# Fitting a nanobody to the edge of a ferredoxin strand

A binder that meets an exposed β-strand has to satisfy backbone hydrogen bonds while accommodating the side chains around them. On this target, the ferredoxin subunit of 3-phenylpropionate/trans-cinnamate dioxygenase from Ekhidna, those side chains mix oily groups that favor burial with charges that favor water.

The target sequence: MKVKLFESQAKAKEVLNDNEPRLVRAEGKEICIVRKGERIFAFQDACAHMGENLHKGKTNYLNEIVCPLHTYRFNMKTGEEAEQRCKSLKVYDIITDSEGIHLEI

The starting nanobody: QVQLQESGGGLVQPGGSLRLSCAASGYDSSYPYMNWVRQAPGEGREWVSGIHWRSGRTYYADSVKGRFTIARDNVKNTLYLLMDSLKSDDTAVYYCARARFILEGEPPFEYWGQGTQVTVSS

This is the structural model for those sequences.
């Protein structure tokens, strides 16, 4: 299922600050999104370790989302935890077409 | 085309209560979330609360959780925000907004009402 987030890259940059995690609620899901340049990452908001809200965390230079509780680090593209100490995050596809930027749920 | 009209704002003392209403004409079920958003003087817009219209599931920003209640009337197609324990930093223009999804923080919604002023002041 496709949910339109933004009409254009320009709108996405206006709404999303670079490297600032935000919470999206759609289709019964809680999804953290992060914009880096023209790339938008989307992944489950619940940390795979203890369920902390990842949108309250930070990103780093390795394109990882860092959990605010125990600083577990997850690759935002693959969902994989840096030391493979827990399950990977569910990641969601972001699709850009002539209609805009969409979240695939 | 969806049209949204807010009402119920006013001047109230700290600790007081208000009920905001939003009448929605031309309702479009493709936008399943209805939201309250506020904008304080000189600040950006802040998402306050949202409701999934069909299910009735509600969502609140941390800043208002426990003090504000969002509700809807499916028959009258009307959205409400019941505000209790109002504080001076709740002073803002409050907007009703319709959306495909909720984005917490500064929302990107394009369908807004004209807003209703809430002022909390002694």
């Amino acid at each position: 299922m496709k949910v339109k987030l933004f009409e254009s890259q320009a709108k996405a940059k206006e709404v999303l600050n670079d490297n600032e995690p935000r919470l999206v609620r759609a289709e019964g899901k809680e999804i953290c999104i992060v914009r880096k340049g023209e790339r938008i990452f989307a992944f489950q908001d619940a940390c795979a370790h203890m369920g902390e809200n990842l949108h309250k965390g930070k990103t780093n230079y390795l394109n990882e989302i860092v959990c605010p509780l125990h600083t577990y680090r997850f690759n935002m593209k693959t969902g994989e935890e840096a030391e493979q100490r827990c399950k990977s995050l569910k990641v969601y596809d972001i699709i850009t077409d002539s209609e805009g930027i969409h979240l695939e749920i | 085309q969806v049209q949204l009209q807010e009402s119920g704002g006013g001047l109230v003392q700290p600790g007081g209560s208000l009920r905001l209403s939003c009448a929605a004409s031309g309702y479009d079920s493709s936008y399943p979330y209805m939201n309250w958003v506020r904008q304080a003087p000189g600040e950006g817009r802040e998402w306050v609360s949202g409701i999934h219209w069909r299910s009735g599931r509600t969502y609140y920003a941390d800043s208002v959780k426990g003090r504000f209640t969002i509700a809807r009337d499916n028959v009258k197609n009307t959205l409400y925000l019941l505000m209790d324990s109002l504080k001076s930093d709740d002073t803002a223009v409050y907007y009703c907004a319709r959306a495909r999804f909720i984005l917490e923080g500064e929302p990107p919604f394009e369908y807004w009402g004209q807003g209703t002023q809430v002022t909390v002041s002694s």

All structures and outcomes here are model predictions, untested by experiment. Numbering runs sequentially along each chain, without an antibody scheme, and residues are the binder's unless marked as the target's. Each round modified the baseline, the best design so far.

## Round 1

The substitutions were Y to W at position 59 in CDR2 and, in CDR3, F to M at 101, L to R at 103 and P to W at 108. Y59 had touched target R25; F101, target V3, L5 and V24; L103, target R22; and P108, target V15. Predicted binding dropped sharply. No reliable pose emerged, though placing arginine beside target R22 may have caused repulsion.

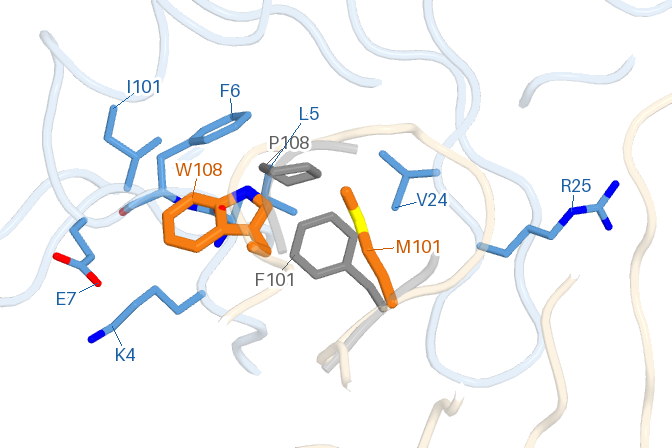
F to M at 101 and P to W at 108, overlaid on the earlier pose near target L5 and V24, with old side chains gray, new ones orange and target residues blue. In every panel, a dashed line is a polar contact in that particular model; the text follows the consensus of the predictions, so the two can differ.

## Round 2

I to E at position 102 and P to D at 108 replaced residues resting on target R25 and V15. The model indicated a regression. The acids paired with target R25 and K11, but these salt bridges perhaps could not repay the lost nonpolar packing.

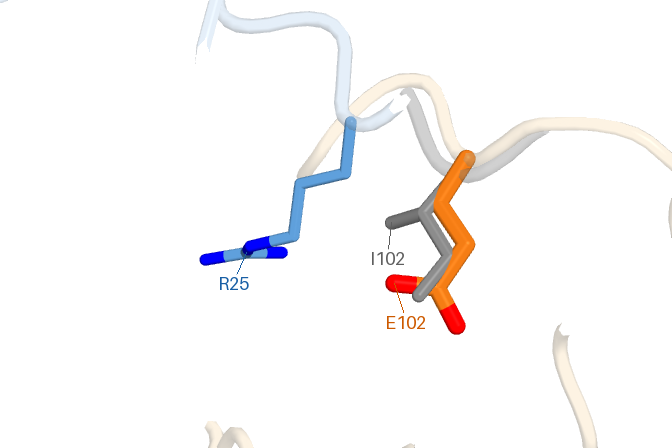
I to E at 102, beside target R25.

## Round 3

Next came H to F at position 52, L to I at 103, E to L at 106 and P to L at 108. H52 had lacked a steady partner, L103 and E106 had met target R22, and P108 target V15. The prediction was favorable, and this became the baseline.

F52 lay against target E27 and G28, I103 added target F6, and L106 and L108 covered target R22 and V15, respectively. Y33 also gained hydrogen bonds to the target backbone. Broader packing probably helped, although no single substitution can take the credit.

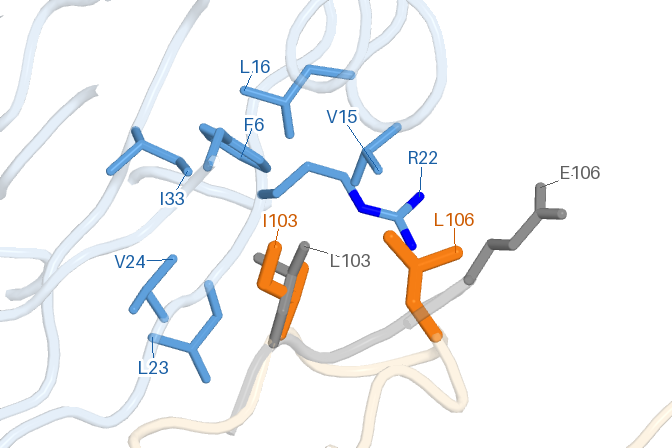
L to I at 103 and E to L at 106, near target F6 and R22.

## Round 4

Y to Q at position 59 removed a ring from target R25, while G to Y at 105 enlarged a residue that grazed target R22. The variant was predicted to bind far more weakly than the baseline. Its placement was uncertain; possibly the loop needed glycine's flexibility.

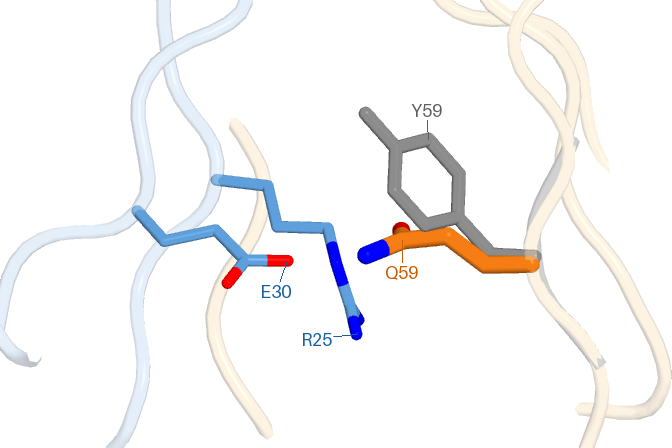
Y to Q at 59, overlaid on the earlier pose near target R25 and E30.

## Round 5

This round combined R to S at position 54, R to M at 100, I to H at 102 and E to F at 104. R54 had paired with target E27, and the others had hydrogen-bonded to target K4, R25, and R22 and L23, respectively. Modelled binding fell steeply. Without a dependable pose, the loss of polar partners is only a possible explanation.

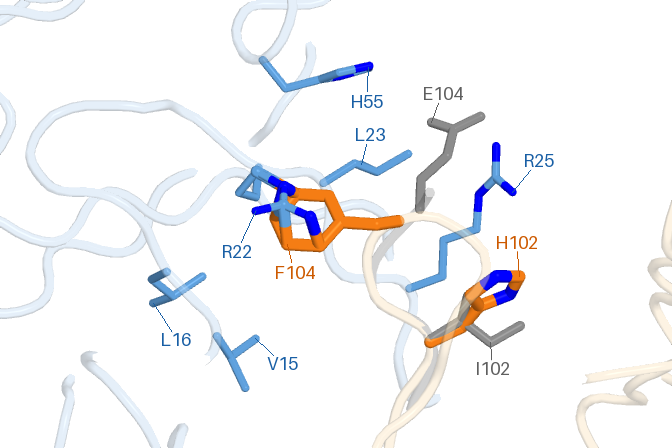
E to F at 104 and I to H at 102, near target L23 and R25.

## Round 6

Y to W at position 33, in CDR1, accompanied I to V at 103. Y33 had hydrogen-bonded to the backbone of target A26, E27 and G28, and I103 had touched target F6 and R22. The computed result was a large regression. W33 retained only target R25, and V103 only target R22. Losing tyrosine's hydroxyl plausibly mattered, as may the shorter reach of valine.

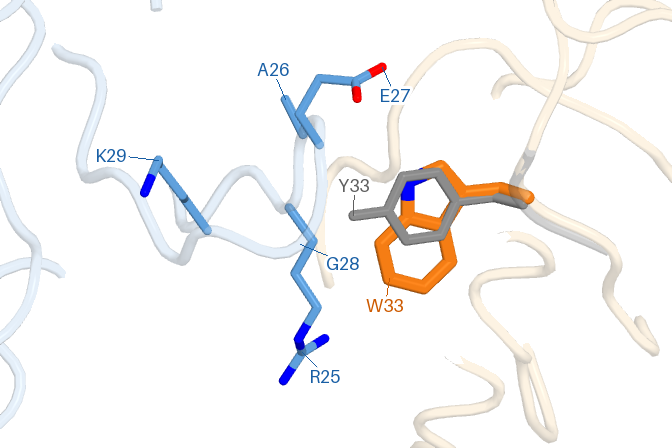
Y to W at 33, beside target R25 through K29.

## Round 7

F to P at position 101 removed a ring nestled among target V3, L5, V24 and A26, and G to L at 105 added bulk near target R22. The model's call was strongly unfavorable, with no convincing pose. Proline cannot fill a phenyl ring's space and may also have distorted the loop.

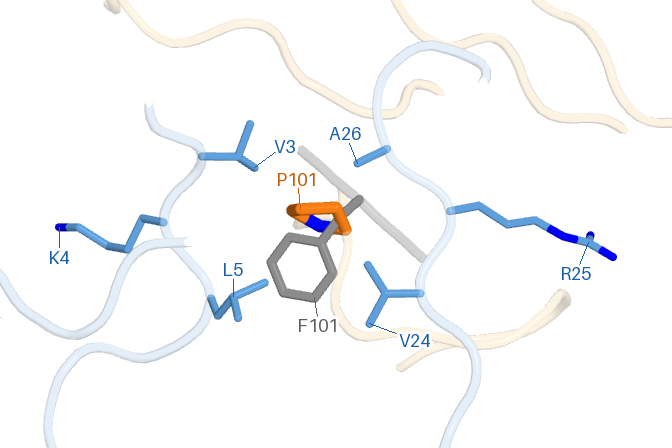
F to P at 101, near target V3, L5 and V24.

## Round 8

F to H at position 52 and I to L at 103 restored two starting residues. F52 had covered target E27 and G28, and I103 target F6 and R22. This variant was expected to be much the weaker binder.

H52 found no stable contact, L103 missed target F6, and the salt bridges from R54 and R57 disappeared. At least one of these two positions therefore seems to have mattered in round 3.

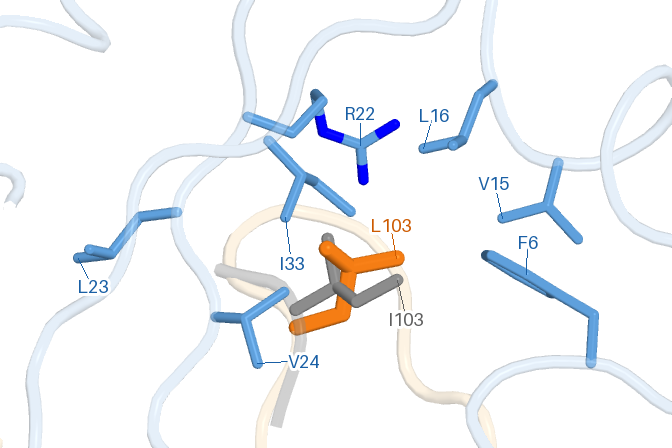
I to L at 103, near target F6 and R22.

## Round 9

R to L at position 57 removed a salt bridge to target E30, and P to I at 107 changed a residue with no regular partner. Predicted binding rose, and both substitutions entered the baseline.

L57 only brushed target G28 and I107 made no steady contact, so neither directly explains the gain. Elsewhere, I103 reached target V24 and E104 hydrogen-bonded to target H55, suggesting that CDR3 had settled differently.

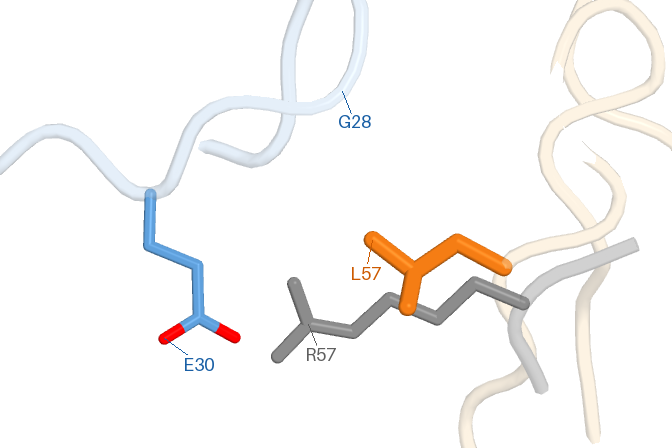
R to L at 57, near target G28 and E30.

## Round 10

The substitutions were Y to T at position 31, L to R at 57, I to L at 103 and L to G at 106. Y31 had lacked steady contacts, L57 had skimmed target G28, and I103 and L106 had shared target R22. The model showed a major setback. T31 reached target E27, but L103 lost target V24, G106 disengaged and Y33 loosened, which probably outweighed the additions.

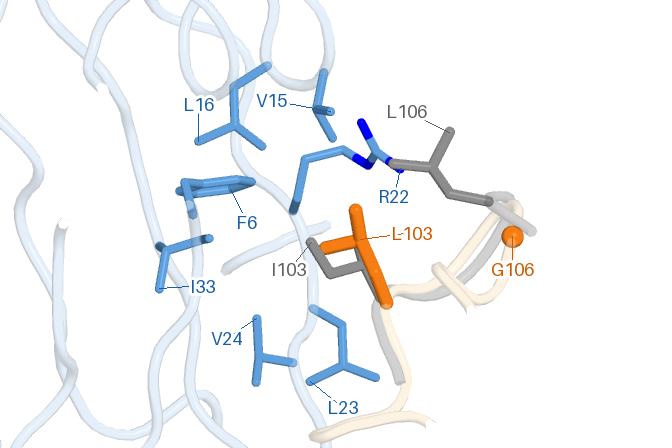
I to L at 103 and L to G at 106, near target R22 and V24.

## Round 11

S to G at position 30, outside the contact surface, joined F to H at 52 and L to T at 57, both near target G28, and I to L at 103, on target R22 and V24. The prediction was very unfavorable. H52 and L103 made only glancing contacts, suggesting a looser fit, while G30 and T57 held none steadily.

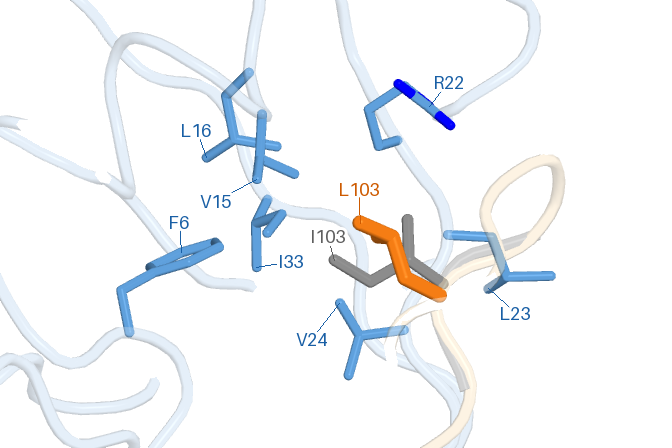
I to L at 103, among target V15, R22 and V24.

## Round 12

F to Y at position 101 added a hydroxyl to the ring on target L5, V24 and A26, and L to D at 108 replaced a partner of target V15. The variant was predicted to be weaker than the baseline. Y101 hydrogen-bonded to the backbone of target L5, and D108 again paired with target K11. Stripping water from these polar groups may have cost more than the bonds returned.

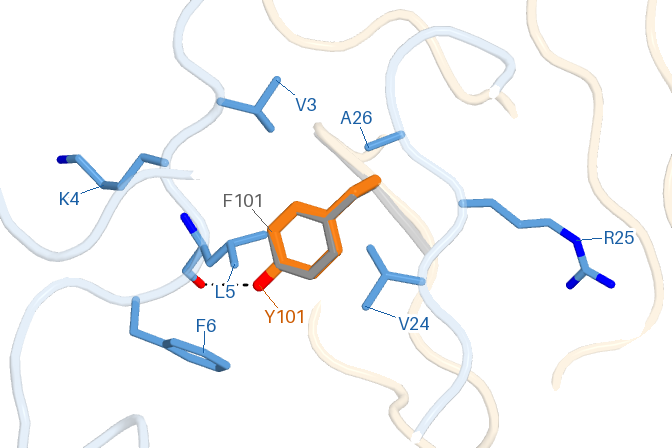
F to Y at 101, near target L5, V24 and A26.

## Round 13

This round brought M to Q at position 34, A to S at 99, I to W at 102 and E to D at 110. Only I102 had consistently engaged the target, bonding backbone to backbone with target R25. Modelled binding improved, and the variant became the baseline.

W102 kept that bond and spread its ring over target L23 and R25. L106 took over target V15 from L108, and E104 added a hydrogen bond to target L23. Tryptophan's broad face is a plausible cause, though the other three substitutions could have acted indirectly.

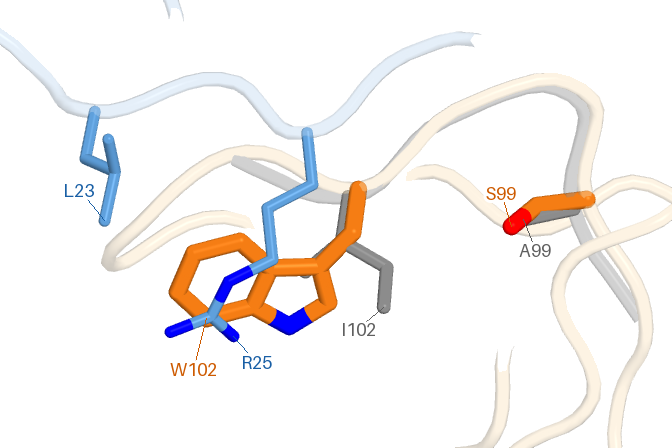
I to W at 102 and A to S at 99, with target L23 and R25.

## Round 14

Q to M at position 34 and I to P at 107 changed residues without steady contacts. W to I at 102 and L to E at 106 replaced partners of target L23 and R25, and of target V15 and R22. The predicted regression was large. I102 kept just its backbone bond and E106 hardly met target R22, so lost packing was the likely cause.

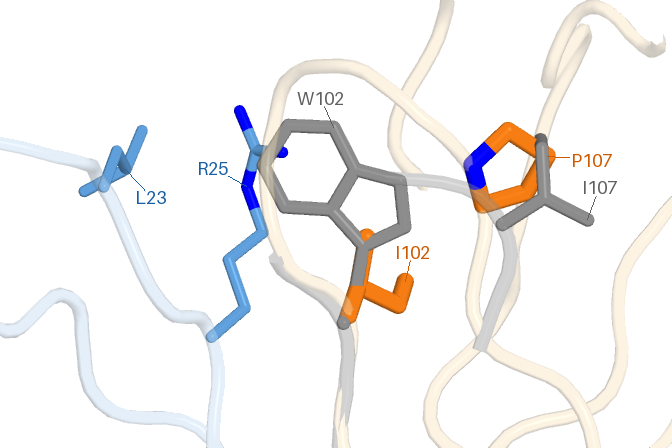
W to I at 102 and I to P at 107, with target L23 and R25.

## Round 15

F to H at position 52, F to Y at 101, W to I at 102 and E to D at 104 altered residues lining the target from R22 to G28. The computed verdict was unfavorable. D104 preserved the backbone pairing and Y101 bonded to target L5, but packing thinned at 52, 101 and 102, which may explain the decline.

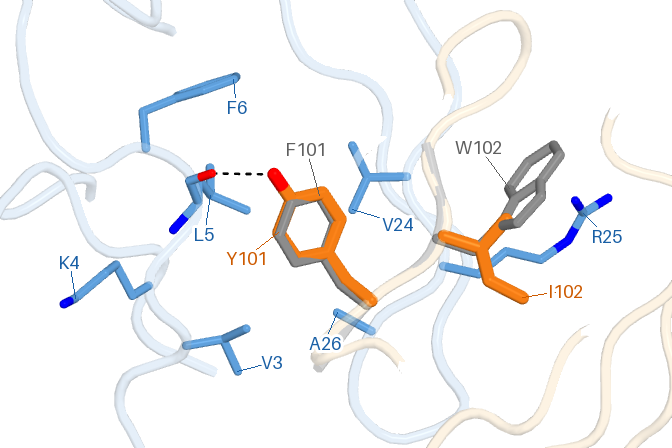
F to Y at 101 and W to I at 102, near target L5 and R25.

## Round 16

F to H at position 52, W to I at 102 and I to L at 103 changed contacts along that same stretch, alongside I to V at the unengaged 107. The variant was predicted to bind far less well. V107 stayed unengaged, H52 loosened, I102 lost side-chain packing and L103 left target V24, probably weakening the fit together.

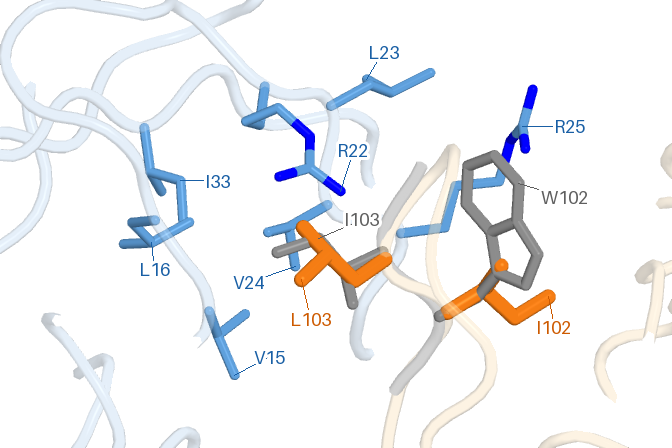
I to L at 103 and W to I at 102, beside target R22 through R25.

## Round 17

F to H at position 52, W to I at 102 and I to L at 103 recurred, now with L to G at 106, where leucine had touched target V15 and R22. Predicted binding fell heavily. The same packing losses appeared, and G106 only grazed target R22. New contacts from L108 to target F6 and V15 apparently could not compensate.

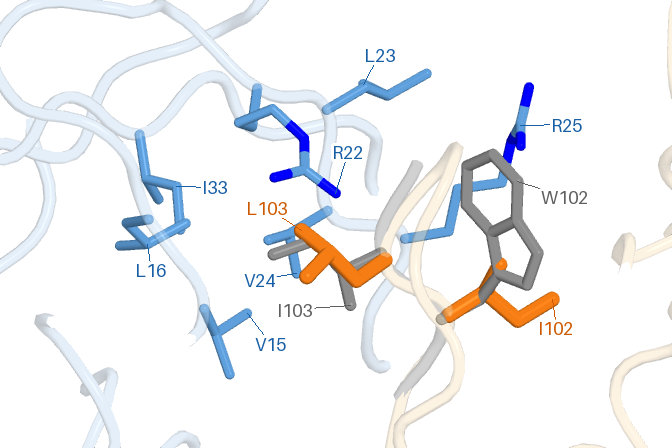
I to L at 103 and W to I at 102, near target L23, V24 and R25.

## What the target wants

The best design came from round 13, carried the substitutions of rounds 3 and 9, and was predicted to bind far better than the start.

Its sequence: QVQLQESGGGLVQPGGSLRLSCAASGYDSSYPYQNWVRQAPGEGREWVSGIFWRSGLTYYADSVKGRFTIARDNVKNTLYLLMDSLKSDDTAVYYCARSRFWIEGLILFDYWGQGTQVTVSS

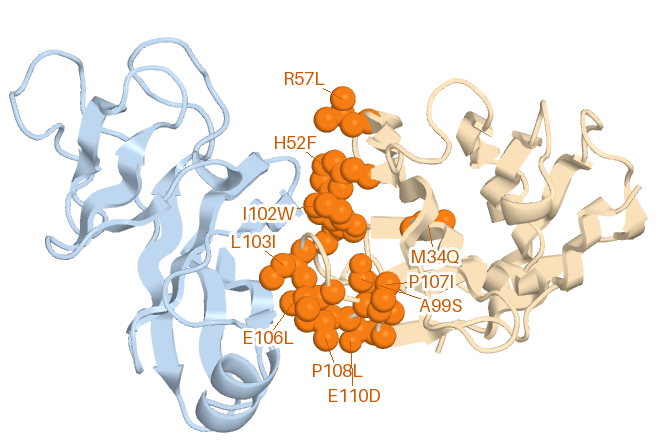
The final complex, with the target pale blue, the binder pale orange and side chains that differ from the start as orange spheres.

The predictions favor a CDR3 that pairs its backbone at 102 and 104 with target R25 and L23, then surrounds those bonds with nonpolar surface. That means phenylalanine at 101, a broad aromatic at 102, isoleucine at 103 and leucine at 106. Around target A26 to G28, they favor Y33 for hydrogen bonds, F52 for packing and R54 for a salt bridge.

They argue against trading packing for charge at 102, 106 or 108, against histidine at 52 with leucine at 103, and tentatively against bulk at 105. Because substitutions always came in groups, each single-position preference remains an inference.